# Reshaping a minibinder against a YmaF-like protein

The binder covers a face of β-strands and adjoining loops on a YmaF-like protein from Sedimentibacter, where tyrosines and aliphatic side chains lie among glutamates and arginines. It is an 85-residue minibinder that meets this surface with its second and third helices. All structures and binding effects described here are computed rather than measured.

Target sequence: MRNRNHRHSFEGATTIDDGHRHYYRGSTSSDPNIPGHYHHISDVTTFNDGHRHRIQTRTGPDIQVRGGHVHRYETVTTYEDGHTHYTEGYTSVH

Starting binder: SLRALRKKVLELDREIDRNPDASDATDKEQAKKLEEMKTFLRDYARSNELDEDDVEEIAELSLMITRVMMKHDRRADRKARRRRQ

Predicted structure:
Amino acid sequence: MRNRNHRHSFEGATTIDDGHRHYYRGSTSSDPNIPGHYHHISDVTTFNDGHRHRIQTRTGPDIQVRGGHVHRYETVTTYEDGHTHYTEGYTSVH
Amino acid sequence: SLRALRKKVLELDREIDRNPDASDATDKEQAKKLEEMKTFLRDYARSNELDEDDVEEIAELSLMITRVMMKHDRRADRKARRRRQ
Repeated sequence: MRNRNHRHSFEGATTIDDGHRHYYRGSTSSDPNIPGHYHHISDVTTFNDGHRHRIQTRTGPDIQVRGGHVHRYETVTTYEDGHTHYTEGYTSVH
Repeated sequence: SLRALRKKVLELDREIDRNPDASDATDKEQAKKLEEMKTFLRDYARSNELDEDDVEEIAELSLMITRVMMKHDRRADRKARRRRQ
């Protein structure tokens, strides 16, 4: 059995904090497709209200769906401009 | 239900497309609907046992809502720029 390295795309929005929200999109780390695997997300949000935040987290494990699998993530952004934001979402199917 | 949410998201997406010059009141109303949809989806995912079809639908709906939020925000930004020019 071949456990090929793969990535997922992701796209999401943060919560509204300090009167604004941010968006982000990117690709996960490349990791082998082994049952129970994780990916890492490292990205920078859109520029809103004069700043950006960073998102850096490990996803949850692979979740089987009809077309392959997805990963859920949930994290708080880096602290910038006196606040943080919360975000959660799912990766694309692989 | 997730099916009912999908219908609401698609309809809101179309409403935004149909009204490129929405009033500030419409912007606020639609922003509130988008927040309610996102909250509903998060709460649904946390409060229910999810099978594979549910997870797939939740993932798709999460992305759809995000993209409608982005479109809504871009419309609002375009209107703000026109007022400043």

Each step makes replacements in the running best, initially the starting binder. Target residues are labelled as such, and all others belong to the binder.

## Step 1

After Glu35→Ile + Arg67→Gln + Asp73→Ser, the predicted affinity is far lower. In the starting binder, Glu35 on helix 2 forms a salt bridge with target Arg21. On helix 3, Arg67 pairs with target Glu11 and Asp73 hydrogen-bonds to target Tyr23. Removing these charges together plausibly undoes the pairings, but the variant cannot be placed reliably, so its contacts are unknown.

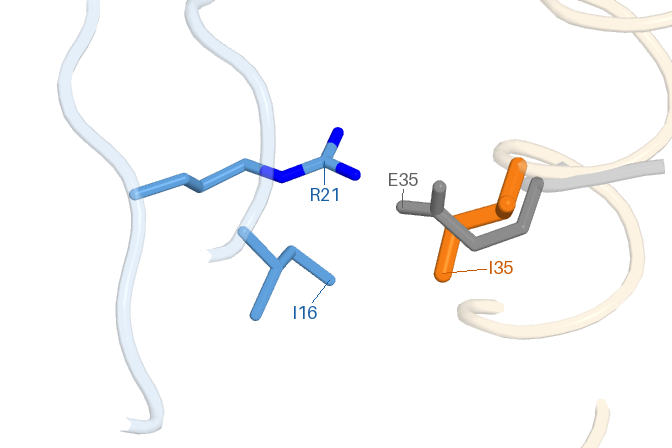
Glu35→Ile near target Ile16 and Arg21, with the old side chain gray, the new one orange and target residues blue. Only one of the repeated predictions is pictured each time, with dashes for its possible hydrogen bonds; the discussion ignores those that don't recur across predictions.

## Step 2

With Glu56→Leu + Met70→Arg installed, the design is predicted to be a superior binder. On helix 3, Leu56 keeps the contact with target Val65 and adds target Arg66, while Arg70 lies against target Tyr23 as methionine does. Leucine may suit the nonpolar valine better than glutamate, though either replacement could supply the gain. Both enter the running best.

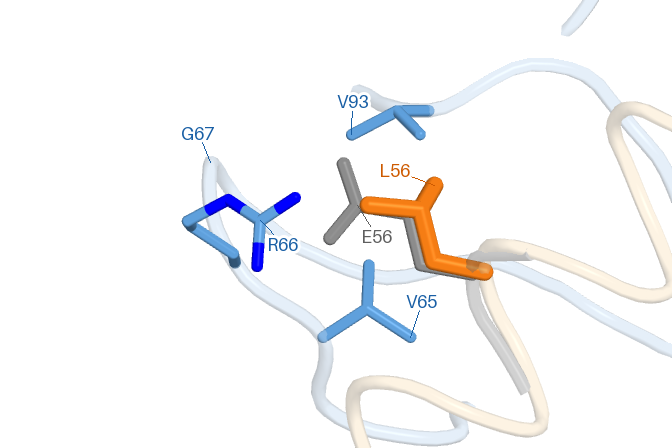
Glu56→Leu beside target Val65, Arg66 and Val93.

## Step 3

The Lys38→Asn + Glu52→Asp + Arg67→Glu variant's computed affinity drops sharply. Asn38 on helix 2 loses lysine's hydrogen bond to the backbone of target Ala13, and the shorter Asp52 on helix 3 retains target Val65 but not Gln64. Glu67 turns the salt bridge with target Glu11 into a meeting of negative charges, a likely contributor to the loss.

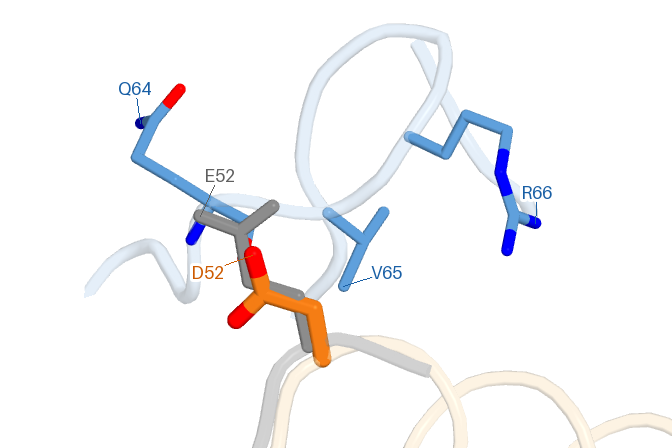
Glu52→Asp beside target Gln64, Val65 and Arg66.

## Step 4

For this binder, Lys38→Arg + Glu52→Gln + Met69→Phe is predicted to hinder binding. Arg38 hydrogen-bonds to the target backbone at Thr14 instead of Ala13 and approaches the like-charged target Arg21. Gln52 keeps glutamate's contacts, and Phe69 keeps methionine's with target Arg21 and Tyr23. Repulsion or the bulkier ring may matter, but the contacts give no clear cause.

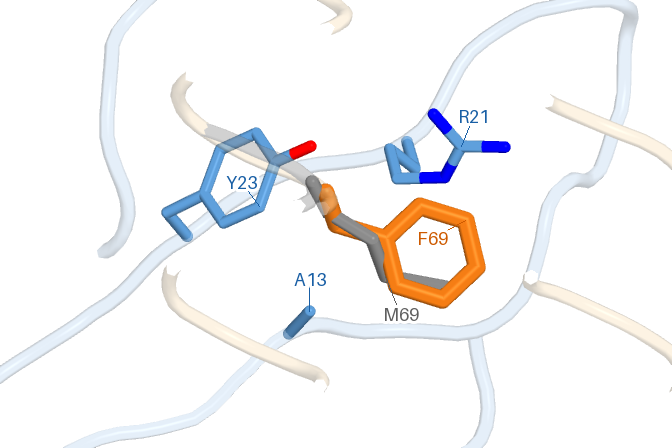
Met69→Phe among target Ala13, Arg21 and Tyr23.

## Step 5

Given Glu35→Met + Leu63→Met + Arg67→Lys, the binder is expected to bind much worse. Met35 gives up contact with target Ile16 and the salt bridge to target Arg21, which now pairs with Asp73. Met63 rests on target Glu11 as leucine does, but Lys67 hardly reaches that glutamate. Positive charge alone may therefore be insufficient at 67 without arginine's length and broad guanidinium group.

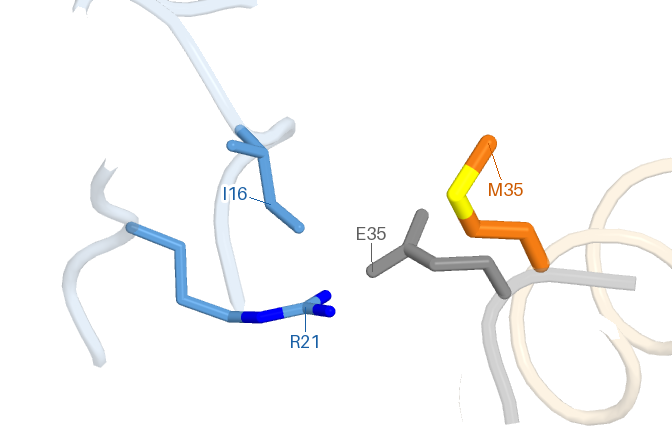
Glu35→Met near target Ile16 and Arg21.

## Step 6

Once Lys38→Arg + Ser62→His is in place, the modelled binder holds the target about as before. Whereas Ser62 on helix 3 only grazes target Gly89, histidine sits against it and hydrogen-bonds to the backbone of target Glu88. Arg38 loses the bond to target Ala13 and nears target Arg21. These effects may cancel, or each may be small. The step 2 design remains the running best.

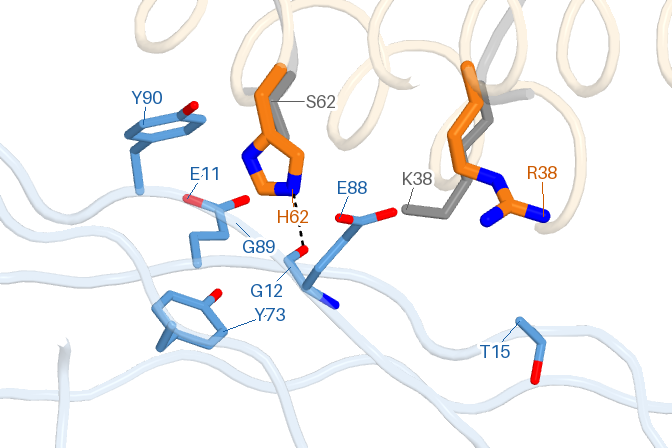
Ser62→His + Lys38→Arg, with target residues including Glu11, Glu88, Gly89 and Tyr90.

## Step 7

After Arg46→His + Val55→Phe, the computed affinity is lower. In the running best, Arg46 on helix 2 forms salt bridges with target Glu74 and Glu88 and a hydrogen bond with target Tyr86, despite lying near target Arg72. The shorter, largely neutral histidine loses this network. Phe55 on helix 3 keeps target Ile63 but loses valine's contacts with target Val65 and Tyr90, so either replacement could contribute.

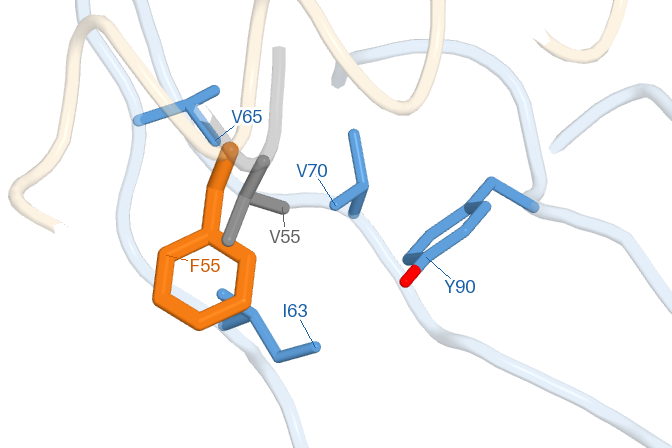
Val55→Phe among target Ile63, Val65, Val70 and Tyr90.

## Step 8

With Glu29→Asp + Glu52→Ala installed, the prediction is for a roughly equivalent binder. Position 29 on helix 2 makes no lasting target contact with either side chain. Ala52 largely withdraws from target Gln64 and Val65, suggesting that glutamate's packing there is worth little. Neither replacement is kept.

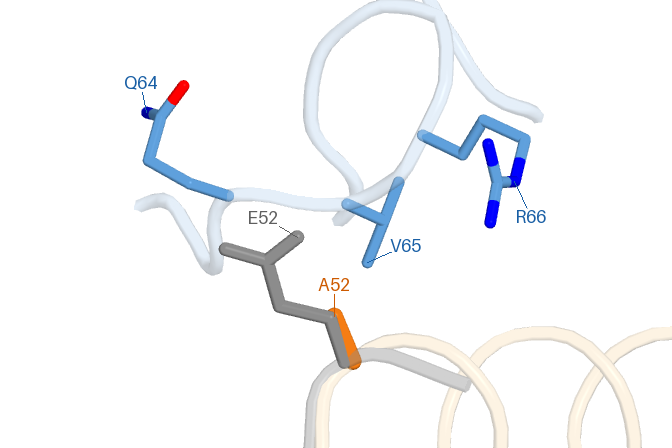
Glu52→Ala beside target Gln64, Val65 and Arg66.

## Step 9

The Leu50→Gln + Arg70→Lys variant's predicted affinity decreases. Loop residue Leu50 brushes target Tyr90, while glutamine has no stable contact. Lys70 stays on target Tyr23 and adds a salt bridge to target Glu11. The contacts do not readily explain the decline, although losing leucine might unsettle the binder's own packing.

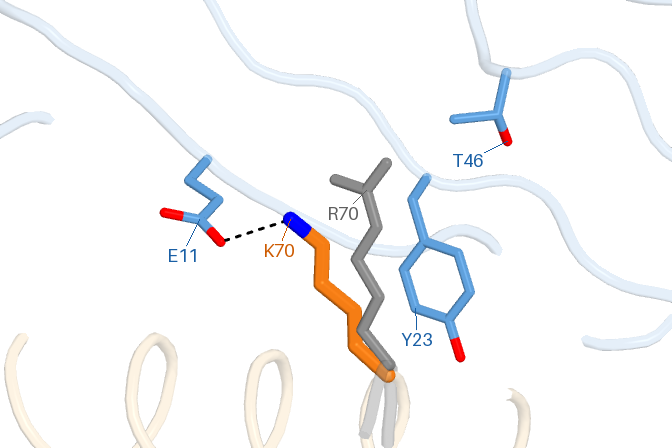
Arg70→Lys near target Glu11, Tyr23 and Thr46.

## Step 10

For this binder, Val55→Phe + Ser62→His + Leu63→Phe is predicted to help binding. Leu63 touches only target Glu11, whereas the broad Phe63 ring also reaches target Phe10, Thr91 and Ser92. His62 settles against target Gly89 and Tyr90 and hydrogen-bonds to the backbone of target Glu11. Phe55 again retains only target Ile63.

Earlier variants carrying His62 or Phe55 bring no gain, which points to Phe63, perhaps together with His62, although no variant isolates it. All three replacements enter the running best.

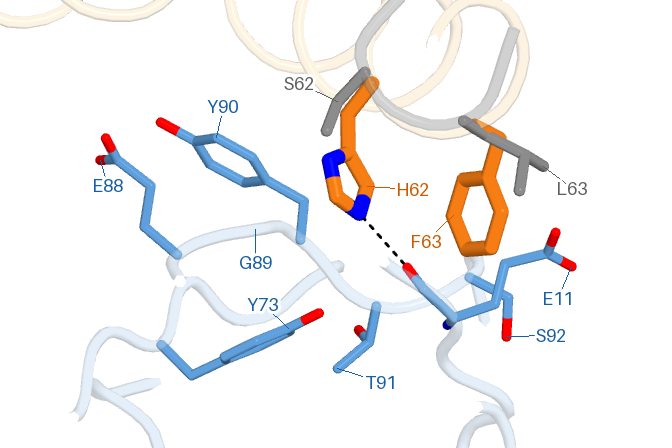
Leu63→Phe + Ser62→His beside target Glu11, Gly89, Tyr90, Thr91 and Ser92.

## Step 11

Given Ala31→Glu + Phe55→Val, the binder is expected to bind much the same. Glu31 on helix 2 reaches target Arg21 for a salt bridge that alanine cannot make, and Val55 regains target Val65 while keeping target Ile63. The ring at 55 thus seems dispensable, unless the new bridge masks its loss. The step 10 design remains the running best.

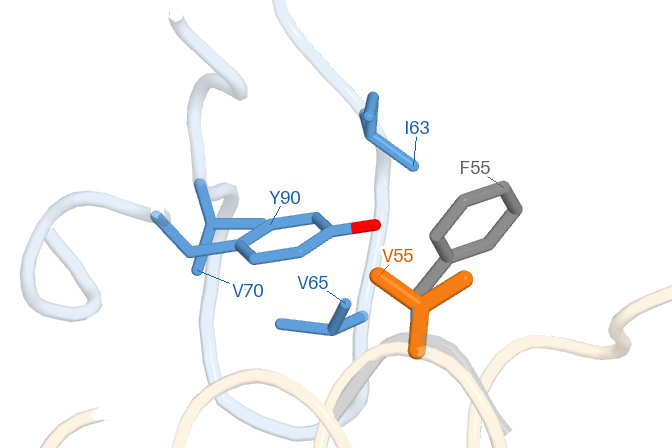
Phe55→Val among target Ile63, Val65, Val70 and Tyr90.

## Step 12

Once Asp53→Ile + Arg67→Leu + Arg70→Lys is in place, the modelled binder holds the target far more loosely. Nonpolar side chains remove the salt bridges from Asp53 to target Arg66 and from Arg67 to target Glu11. Lys70 pairs with that glutamate but apparently cannot compensate. His62 also loses its backbone bond and Phe63 leaves target Phe10 and Ser92, suggesting a shift in how helix 3 sits.

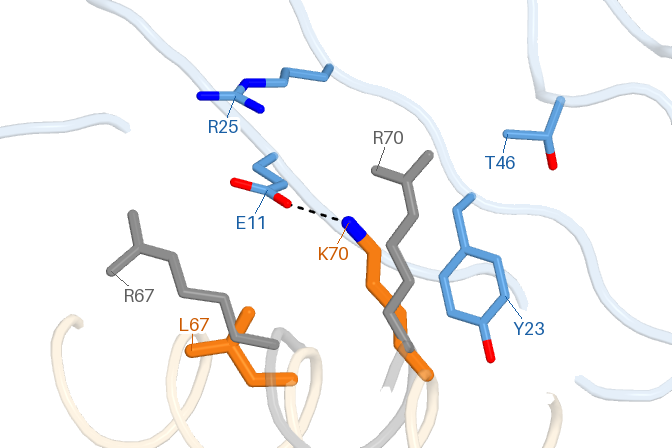
Arg70→Lys + Arg67→Leu near target Glu11, Tyr23 and Arg25.

## Step 13

After Glu52→Ser + Leu56→Ile, the predicted affinity is lower. Ser52 trades packing against target Gln64 and Val65 for a hydrogen bond to the backbone of target Arg66. Ile56 keeps target Val65 and adds target Arg66. These contacts leave the loss unexplained, but serine and β-branched isoleucine are generally poorer helix formers than the residues they replace.

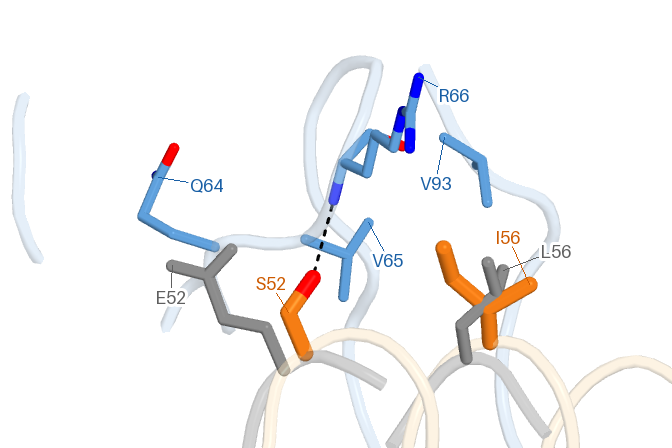
Glu52→Ser + Leu56→Ile beside target Gln64, Val65, Arg66 and Val93.

## Step 14

With Leu56→Phe + Asp73→Gly installed, the design is predicted to be an inferior binder. Phe56 extends beyond target Val65 to target Arg66 and Val93. Gly73, however, loses aspartate's hydrogen bond and packing with target Tyr23, and Met69 no longer rests against that tyrosine. This loss, along with glycine's flexibility, may outweigh the added contact.

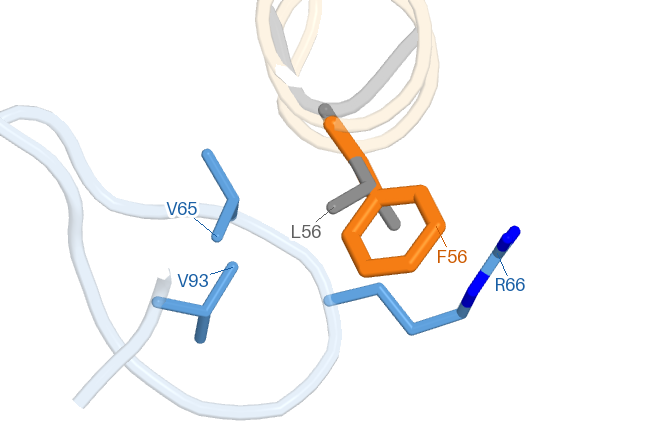
Leu56→Phe beside target Val65, Arg66 and Val93.

## Step 15

The Leu56→Ile + Arg70→Lys variant's computed affinity decreases. Ile56 still meets target Val65. Lys70 remains against target Tyr23 and near target Arg25, and again gains a bridge to target Glu11. The contacts reveal no obvious cost, yet each replacement has already appeared in a variant predicted to be weaker, so either could be responsible.

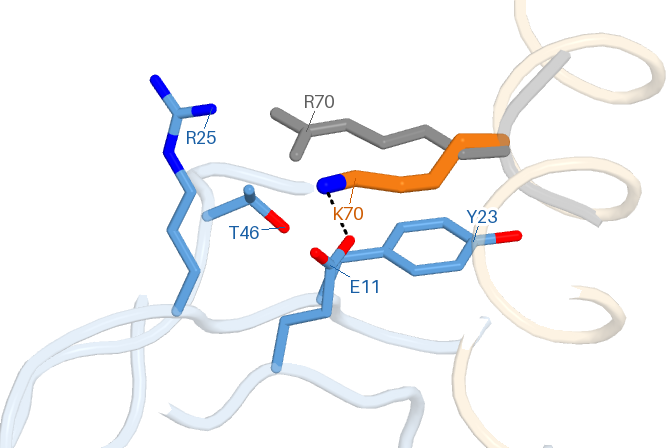
Arg70→Lys among target Glu11, Tyr23 and Arg25.

## Step 16

For this binder, Ile58→Gln + Thr66→Lys is predicted to hinder binding severely. In the running best, these helix 3 residues lie against the strands, Ile58 on target Tyr90 and Thr66 on target Glu11 and Gly12. Glutamine is a more polar partner for the ring, and lysine may be too long for the space over the glycine. Both ideas are tentative because the variant has no dependable docked position.

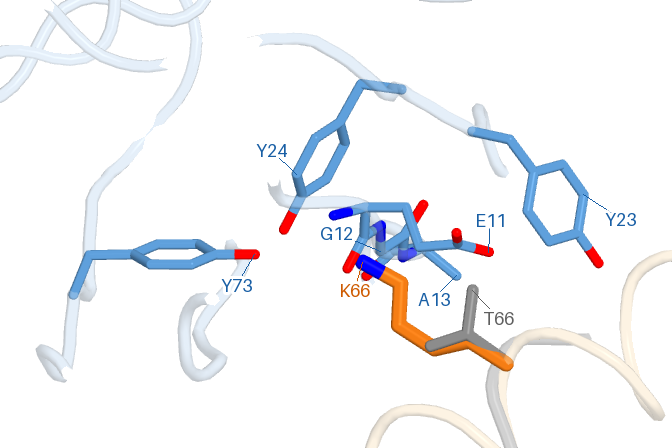
Thr66→Lys, with the variant laid onto the earlier design's pose, near target Glu11, Gly12, Ala13 and Tyr23.

## Step 17

Given Glu35→Trp + Glu52→Leu + Phe55→Trp, the binder is expected to bind far worse. Trp35 loses the salt bridge to target Arg21, and Met69 also parts from that arginine. Leu52 keeps target Val65 and exchanges target Gln64 for a main-chain hydrogen bond with target Arg66. Trp55 adds target Tyr90 to target Ile63. The losses around target Arg21 are a plausible cause, consistent with steps 1 and 5.

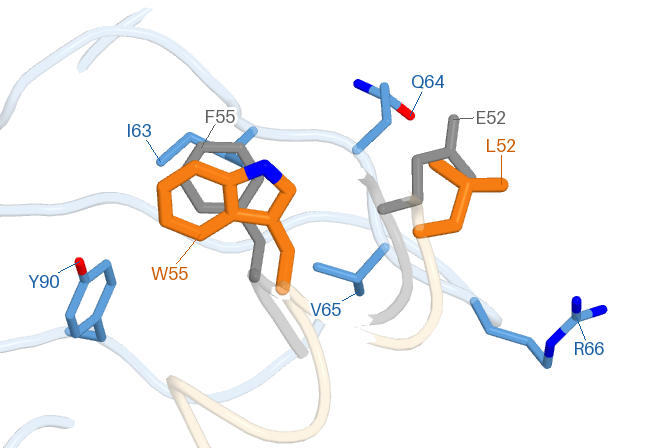
Glu52→Leu + Phe55→Trp beside target Ile63, Gln64, Val65, Arg66 and Tyr90.

## The resulting design

The overall best is the step 10 design, predicted to bind far better than the start and modelled with a confident interface. It carries Val55→Phe + Glu56→Leu + Ser62→His + Leu63→Phe + Met70→Arg.

Final binder: SLRALRKKVLELDREIDRNPDASDATDKEQAKKLEEMKTFLRDYARSNELDEDDFLEIAELHFMITRVMRKHDRRADRKARRRRQ

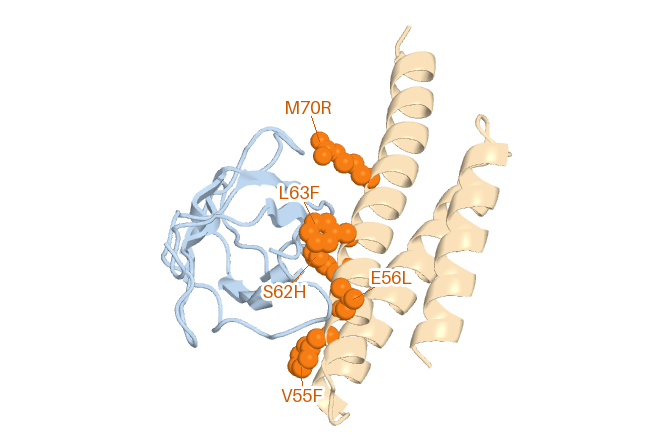
The final complex, with the target pale blue, the binder pale orange and side chains that differ from the start as orange spheres.

## What this target wants from a binder

Since replacements always come in groups, preferences at single positions are inferences. The predictions favor close packing along helix 3: leucine at 56 against target Val65, nonpolar Ile58 and Ala59 on target Tyr90, and compact Thr66 over target Gly12. Between them, histidine at 62 and an aromatic ring at 63 span the surface from target Glu11 to target Tyr90 and Ser92. Met69, Arg70 and Asp73 surround target Tyr23.

Around this packing, the predictions favor complementary charges, especially Glu35 for target Arg21 and Arg67 for target Glu11. Every variant replacing either is computed to be far weaker. Arg46 facing target Glu74 and Glu88, and Asp53 facing target Arg66, also appear worth keeping. There seems to be room for alanine at 52 and valine at 55.

The predictions disfavor variants that remove those charge pairs or carry isoleucine at 56, lysine at 70, glycine at 73, or glutamine at 58 together with lysine at 66. An added salt bridge or a larger ring does not by itself ensure better predicted binding.